# The helical face of an Hpt domain: a minibinder interface examined by mutation

The target is an Hpt domain-containing protein from Methylobacterium; Hpt domains typically act in bacterial phosphorelay signalling. The binder is a minibinder of 77 residues. Every structure and every effect on binding described here is computed, and none has been measured in a laboratory.

Target sequence: MSQALVNRETLDELSAVIGPEKLAGIVERFLLGLAGAIEEGDRSPDDYGREAHTLVSMSGMLGCDALSQACRTVEEAATTGLDLTEPLAALRRLRDQTVLALQDLGAVMPRKDQPAITASSGASKVSTAPSGG

Starting binder sequence: SEERREILRAFRRVFRRMGYPDALERKFREMLREYPGLSPREIAAEFFLKLVTHGGDPERIDFAEIAAEIEAEIAAQ

This is the structural model for those sequences.
Amino acid sequence: MSQALVNRETLDELSAVIGPEKLAGIVERFLLGLAGAIEEGDRSPDDYGREAHTLVSMSGMLGCDALSQACRTVEEAATTGLDLTEPLAALRRLRDQTVLALQDLGAVMPRKDQPAITASSGASKVSTAPSGG
Amino acid sequence: SEERREILRAFRRVFRRMGYPDALERKFREMLREYPGLSPREIAAEFFLKLVTHGGDPERIDFAEIAAEIEAEIAAQ
């Protein structure tokens, strides 16, 4: 039973349906959007709630249940007029953890089924993580 | 056919996770009916791409847009 932030069975099922290249592209777009999501600032509860609403479905579809539940908590608090301070803090922690988990899955997943690993079609810094840092 | 059945089965599992499986499955079946010449796998991939890209709202799925994108991919083959 997995306690991971990302459900691998969900990603495997998606890959079987839409293909690994399309799934990888969707995950990359999700990561980019997630990294910039729910930023601090002078934003209304409605803004946060709307953004969280979008993330509920996207994260759930990609097997990120904990993130999806945190987004739903923010959305519900915004809708009912509750204080968002703690829900947003929890969501931001899960956002950061989920970003790292998705990056780790892309970087460290067994790639024995993927031939062209050299030259790396992923672009950006696909080499193994520089341990510095 | 056999491919269509496999795709529907896999699509149902994905829909259960997304929280509104009936609406999404109904739209998927409807598009298969309206566009019988398009591959079920290609339709499934575009449905999922649109859902993730547009926030998971099944009411934002536009069949004509998806069909045009699939036809453009076929023409580029």

## The site and the starting interface

The binding site lies on helices of the target. Its middle is nonpolar, with Leu14, Val17, Ile18, Ile26, Phe30, Met58, Met61 and Leu62. Charged and polar target residues accompany them, among them Glu13, Lys22, Arg29, His53 and Glu75.

In the starting binder, helix 3 supplies most of the nonpolar contact. Phe48 reaches Leu14, Ile18, Ile26, Met61 and Leu62, while Leu49 and Val52 extend the contact around Ile26. Arg17, on helix 1, forms a salt bridge with target Glu13, and binder residues Glu46 and Glu73 both pair with target Lys22. This binder is the first parent sequence.

## The Lys22 side and the middle of helix 3

The first design carries Glu73Arg, on helix 4. This mutation is predicted to leave binding about as it is, and the parent sequence is retained. Glu73 forms a salt bridge with target Lys22, whereas Arg73 places a like charge nearby. Phe48 also loses its contact with Ile26. The near-unchanged prediction suggests that the salt bridge from position 73 contributes little.

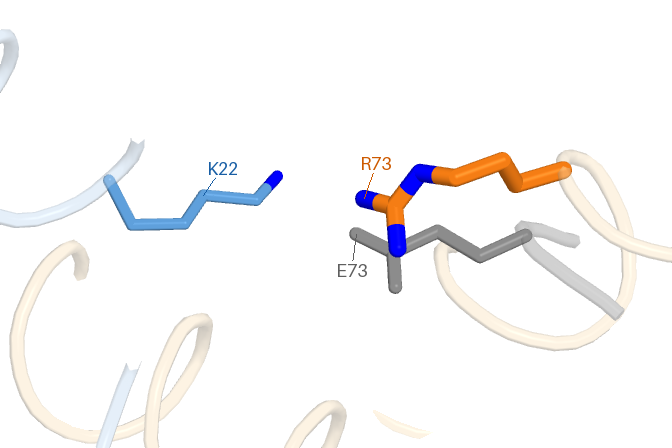
Close-up of Glu73Arg beside target Lys22, with the old side chain in gray, the new one in orange and the target residue in blue. Here and below, any dashes link polar atoms that lie close in one sampled model; the text follows the consensus of the predictions, so the two can differ.

The next design combines Ala44Gln, Phe48Met and Glu73Met. Together they are expected to weaken binding, so none is carried forward. In the parent sequence, Ala44 lightly touches Val17 and Ile18, Phe48 fills the nonpolar centre, and Glu73 pairs with Lys22. The model of the triple mutant is too uncertain to assign replacement contacts. Nor can the loss be divided among the three mutations.

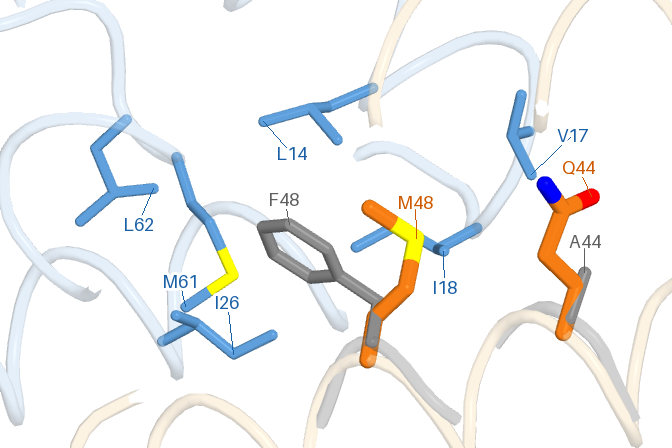
Close-up of Phe48Met and Ala44Gln, with the variant laid onto the earlier design's pose, near target residues Leu14, Val17, Ile18, Ile26, Met61 and Leu62.

## The Glu13 end and the polar edge

With Arg17Phe, on helix 1, the new design is predicted to be roughly matched with the parent sequence as a binder of the target, and the parent stays. Arg17 hydrogen-bonds to Thr10 and forms a salt bridge with Glu13; Phe17 instead packs against Gly60. Elsewhere, binder Ile7 gains contact with Val17 and binder Arg13 loses contact with Glu13. The polar contacts of Arg17 may therefore contribute little overall.

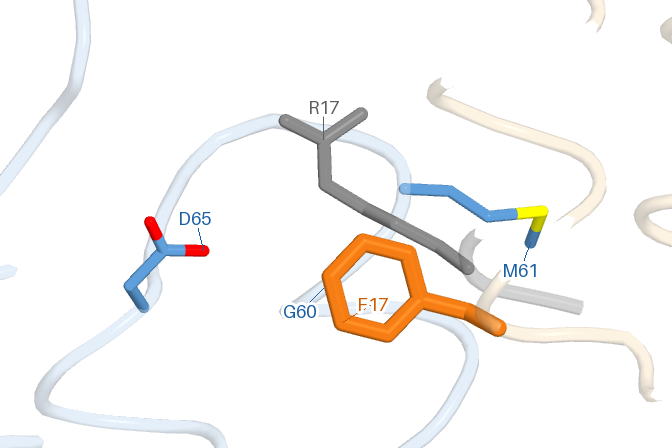
Close-up of Arg17Phe, with the old binder laid onto the new pose, near target residues Gly60, Met61 and Asp65.

Ala45Leu, on helix 3, yields a binder that is predicted to grip the target less firmly than the parent sequence, and it is set aside. Ala45 is a small residue lying against target Ile18 and Lys22. No reliable arrangement emerges for Leu45, so its contacts cannot explain the result. The larger side chain may simply be too bulky for this position.

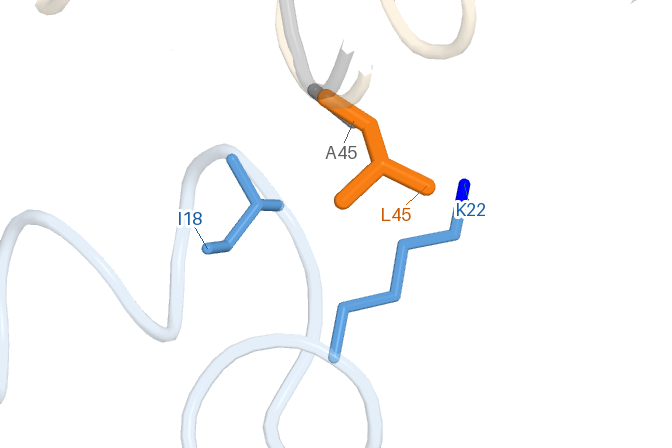
Close-up of Ala45Leu, with the variant laid onto the earlier design's pose, near target residues Ile18 and Lys22.

Position 17 is tested again with Arg17Glu. Relative to the parent sequence, this design is predicted to bind about equally well, and it is not adopted. The mutation exchanges a salt bridge with target Glu13 for a like charge close to it, and the contacts with Thr10 disappear. Binder Ile7 gains contact with Val17, and Arg41 with Gly19. As with Phe17, the prediction suggests that the Arg17 salt bridge is not essential.

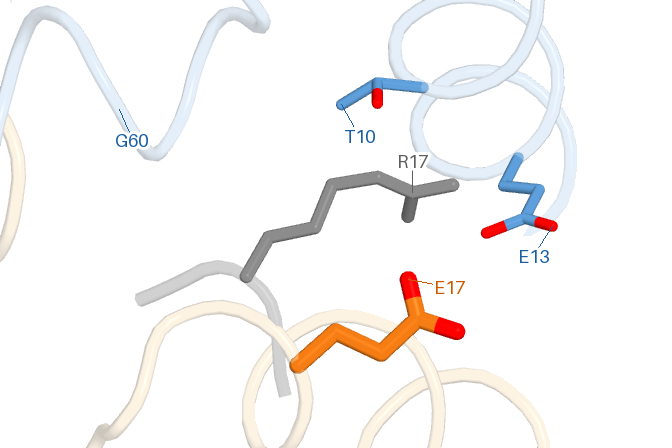
Close-up of Arg17Glu near target residues Thr10, Glu13 and Gly60.

Arg41Gln, at the start of helix 3, is likewise predicted to leave binding about as it is; the parent sequence remains in place. The side chain of Arg41 hydrogen-bonds to the backbone of target Ala16 and Val17, and that of Gln41 keeps the bond to Val17. A polar, uncharged side chain can evidently still serve in the model, which may be why little changes.

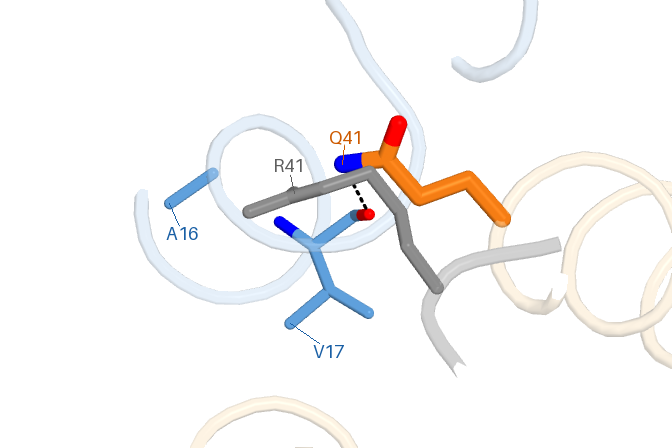
Close-up of Arg41Gln near target residues Ala16 and Val17.

## The first loop and helix 4

Tyr20Ile, in the loop after helix 1, gives a design predicted to be about as good a binder as the parent sequence, which is kept. Tyr20 makes only slight contact with target Ser57. Ile20 touches both Ser57 and Met61, again lightly, while Phe48 loses its contact with Ile18. With so little contact before or after, a small effect is unsurprising.

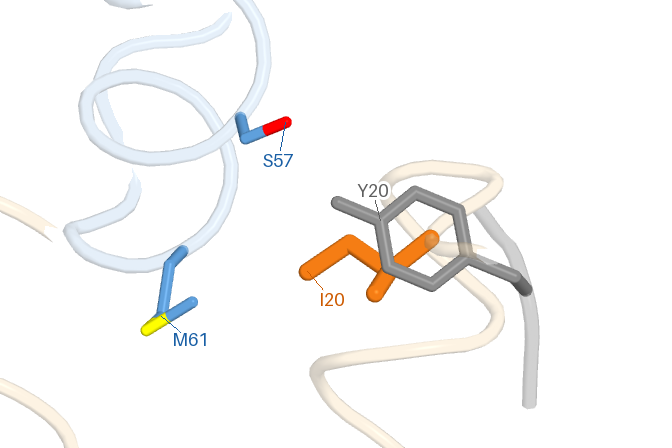
Close-up of Tyr20Ile near target residues Ser57 and Met61.

Glu73Ser yields a binder that is expected to grip the target about as firmly as the parent sequence, and the mutation is not carried forward. Ser73 has no lasting contact with the target, and the Glu46 salt bridge with Lys22 is also lost. Arg17 releases Thr10 and Ala45 releases Ile18, while Ile7 and Ala10 gain contact with Val17. Together with Arg73, this result suggests that charge pairing with Lys22 has limited value.

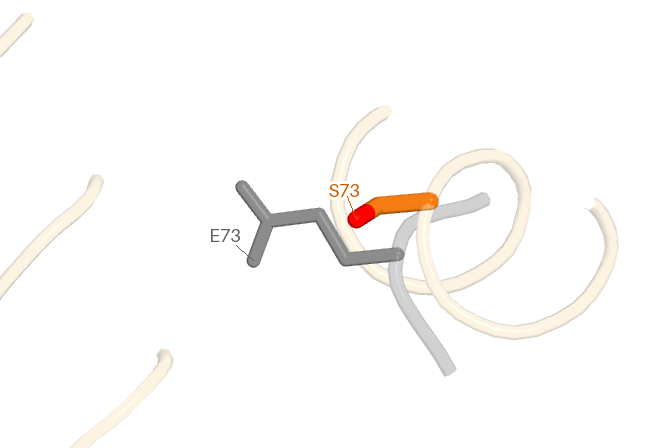
Close-up of Glu73Ser, with the old binder laid onto the new pose; no target residue is close enough to be drawn.

## The nonpolar centre and helix 1

Phe48Met now appears as a single mutation on helix 3. Relative to the parent sequence, it is predicted to bind better, and Met48 is carried forward. It keeps the contacts with Leu14, Ile18, Ile26 and Met61 but gives up Leu62. Ile7 gains Val17, Met18 gains Ser57, and Val52 gains Phe30. A flexible nonpolar side chain may suit this centre. The result also suggests that Phe48Met alone does not account for the weaker triple mutant.

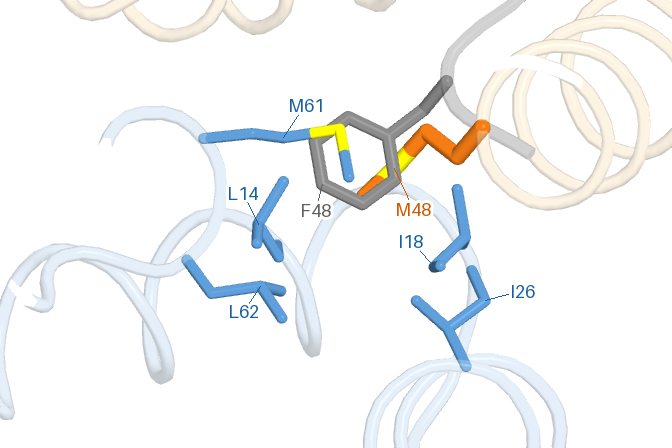
Close-up of Phe48Met near target residues Leu14, Ile18, Ile26, Met61 and Leu62.

Arg13Glu, on helix 1, is predicted to leave binding much as it is in the new parent sequence, which is retained. Arg13 packs against target Glu13 and forms a salt bridge with it. Binder Glu13 has no stable contact with the target. Losing opposite charges at this point seems to cost little, in keeping with the results at position 17.

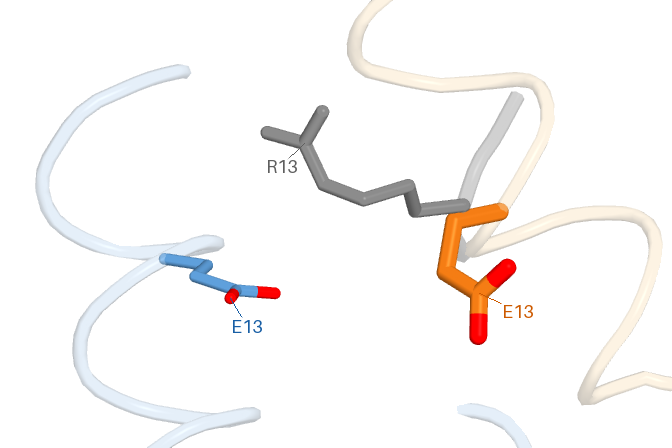
Close-up of Arg13Glu near target residue Glu13.

Phe11Val, also on helix 1, gives a design predicted to outperform the parent sequence as a binder of the target, and Val11 is carried forward. Phe11 packs on target Val17, whereas the smaller Val11 only grazes it. Tyr20 gains contact with Ser57 but loses a hydrogen bond to His53. These contacts do not clearly explain the gain; relief of crowding by the smaller side chain is one possibility.

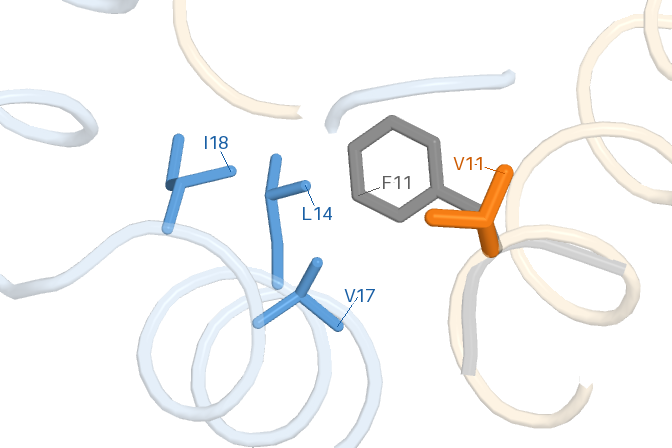
Close-up of Phe11Val near target residues Leu14, Val17 and Ile18.

## The first loop, His53 and the far part of helix 3

The next design combines Gly19His in the first loop with Met48Leu and Val52Trp on helix 3. It is predicted to grip the target far more firmly than the parent sequence, and all three mutations are carried forward. Gly19 has no steady contact, whereas His19 hydrogen-bonds to target His53 and Glu75, packs on His53 and Val56, and forms a backbone hydrogen bond to Ser57. Leu48 packs on Ile18 in place of Leu14 and Met61. Trp52 adds Ile26 and Leu62 to the contacts of Val52, and hydrogen-bonds to the backbone of Met58. More aromatic and polar contact may underlie the gain, but the combination does not show how much each mutation contributes.

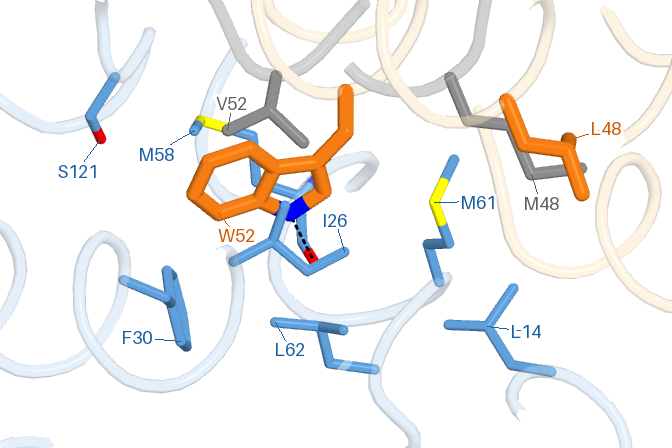
Close-up of Val52Trp and Met48Leu near target residues Leu14, Ile26, Phe30, Met58, Met61 and Leu62.

His19Ala isolates one of those positions. Relative to the parent sequence, this design is predicted to bind far worse, and His19 is retained. Ala19 keeps the backbone hydrogen bond to Ser57 but loses the side-chain contacts with His53, Val56 and Glu75. Leu48 gains Met61 as Leu51 loses it. The polar, aromatic side chain of His19 is probably important in this context.

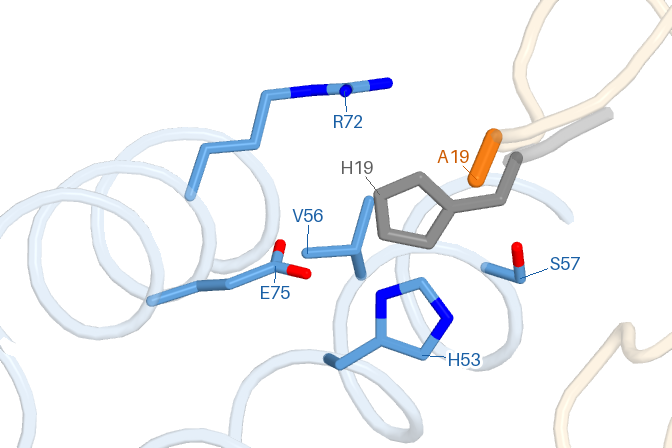
Close-up of His19Ala near target residues His53, Val56, Ser57, Arg72 and Glu75.

## Helix 1 and the loop after helix 3

Val14Ile, Leu51Arg and Glu69Met are introduced together on helices 1, 3 and 4. The combination is expected to weaken binding greatly, and none is adopted. Ile14 keeps Met61 and adds Leu14, but Arg51 loses the contact of Leu51 with Met61. Position 69 has no steady contact before or after. Tyr20 also loses its hydrogen bond to His53. Replacing a nonpolar residue with a charged one at position 51 may contribute, though the combination leaves this unproven.

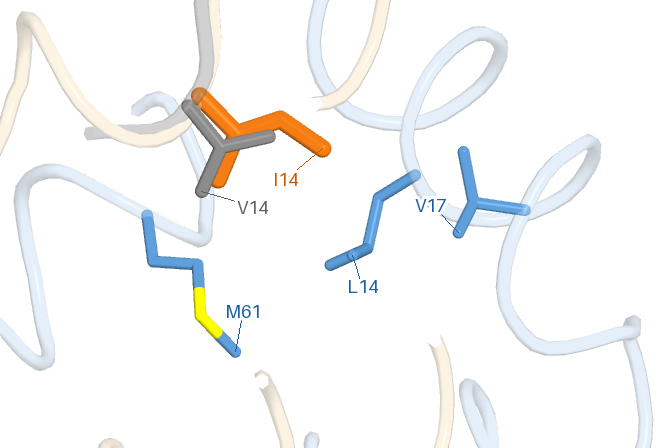
Close-up of Val14Ile near target residues Leu14, Val17 and Met61.

Should Ala10Leu on helix 1 go ahead, the parent sequence is predicted to be about matched as a binder of the target; Ala10 is kept. The small Ala10 only brushes Val17, while Leu10 packs on both Glu13 and Val17. The added nonpolar contact brings no clear predicted benefit, a reminder that more contact need not mean tighter binding.

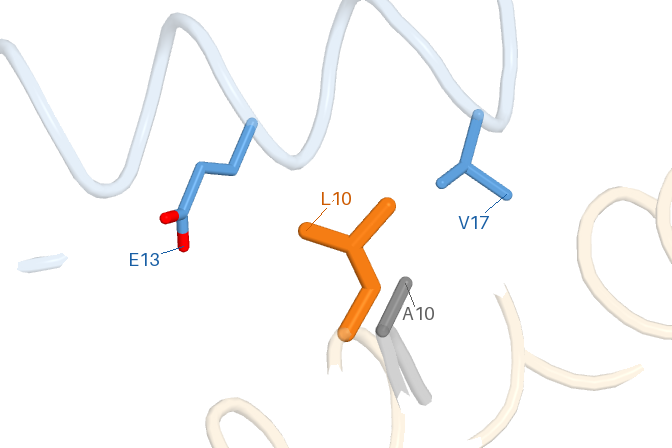
Close-up of Ala10Leu near target residues Glu13 and Val17.

Gly56His, in the loop after helix 3, yields a binder predicted to grip the target far less firmly than the parent sequence, and Gly56 stays. His56 packs on Ser57 and Met58, where Gly56 makes only slight contact with Ser57. Yet Trp52 loses Arg29 and its hydrogen bond to the backbone of Met58, and Leu51 loses Met61. The bulk of His56 may disturb its surroundings.

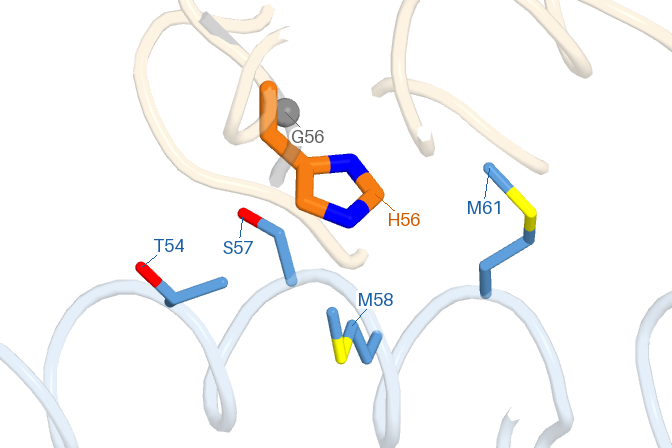
Close-up of Gly56His near target residues Thr54, Ser57, Met58 and Met61.

## The length of helix 3

Trp52Phe is predicted to bind about as well as the parent sequence, which keeps Trp52. Phe52 retains Ile26, Phe30, Met58 and Met61, but loses Arg29, Leu62 and the hydrogen bond to the backbone of Met58. The shared aromatic, nonpolar character of the two side chains may matter more than the additional contacts of Trp52.

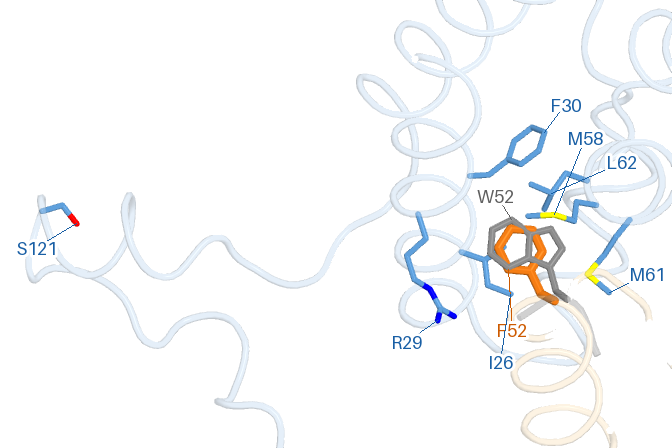
Close-up of Trp52Phe near target residues Ile26, Arg29, Phe30, Met58, Met61 and Leu62.

Ala44Val is predicted to weaken binding, so the parent sequence again keeps its residue. Ala44 makes light contact with target Val17, and Val44 packs on it more fully. The contacts therefore do not explain the loss; the added bulk may be poorly tolerated.

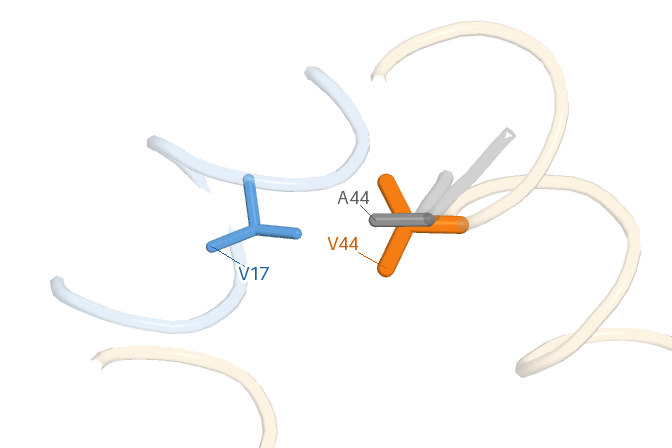
Close-up of Ala44Val near target residue Val17.

With Thr53Leu, near the end of helix 3, the parent sequence is predicted to be outperformed as a binder of the target, and Leu53 is carried forward. Thr53 has no steady contact with the target, whereas Leu53 packs on Arg29. The larger nonpolar side chain may cover part of the long Arg29 side chain.

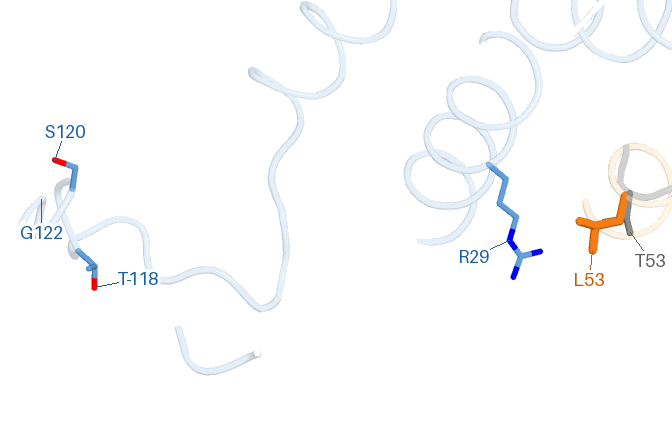
Close-up of Thr53Leu near target residue Arg29.

## The best design

The overall best design contains Phe11Val, Gly19His, Phe48Leu, Val52Trp and Thr53Leu relative to the starting binder. It is predicted to bind far better than that binder, with a confidently modelled interface.

Best binder sequence: SEERREILRAVRRVFRRMHYPDALERKFREMLREYPGLSPREIAAEFLLKLWLHGGDPERIDFAEIAAEIEAEIAAQ

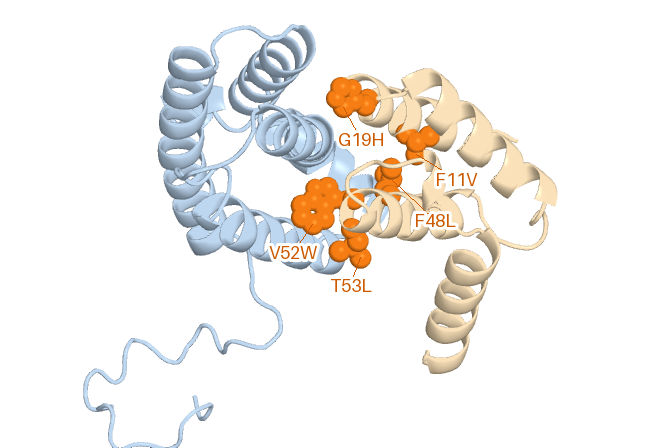
The whole final complex, with the target in pale blue, the binder in pale orange and the side chains that differ from the start shown as orange spheres.

## What this target wants from a binder

The predictions favor a nonpolar helix 3 set against the target's Ile18, Ile26, Phe30, Met58 and Met61. Position 48 favors a flexible nonpolar residue: Met improves on Phe in isolation, while Leu is supported only as part of a successful combination. Position 52 accepts Trp or Phe about equally. Leu53 adds useful nonpolar contact at Arg29. Leu51 is best kept nonpolar, although the evidence against Arg51 comes from a combined design.

The clearest polar requirement is His19, whose side chain engages His53, Val56 and Glu75. Small residues are favored at positions 44, 45 and 56, where larger replacements are predicted to be harmful, and Val is preferred to Phe at position 11. By contrast, the charges at positions 13, 17, 41 and 73 appear replaceable, at least one at a time. Overall, the predictions favor His19 and a well-fitted nonpolar helix 3 over additional salt bridges, and they caution against adding bulk merely to gain contact.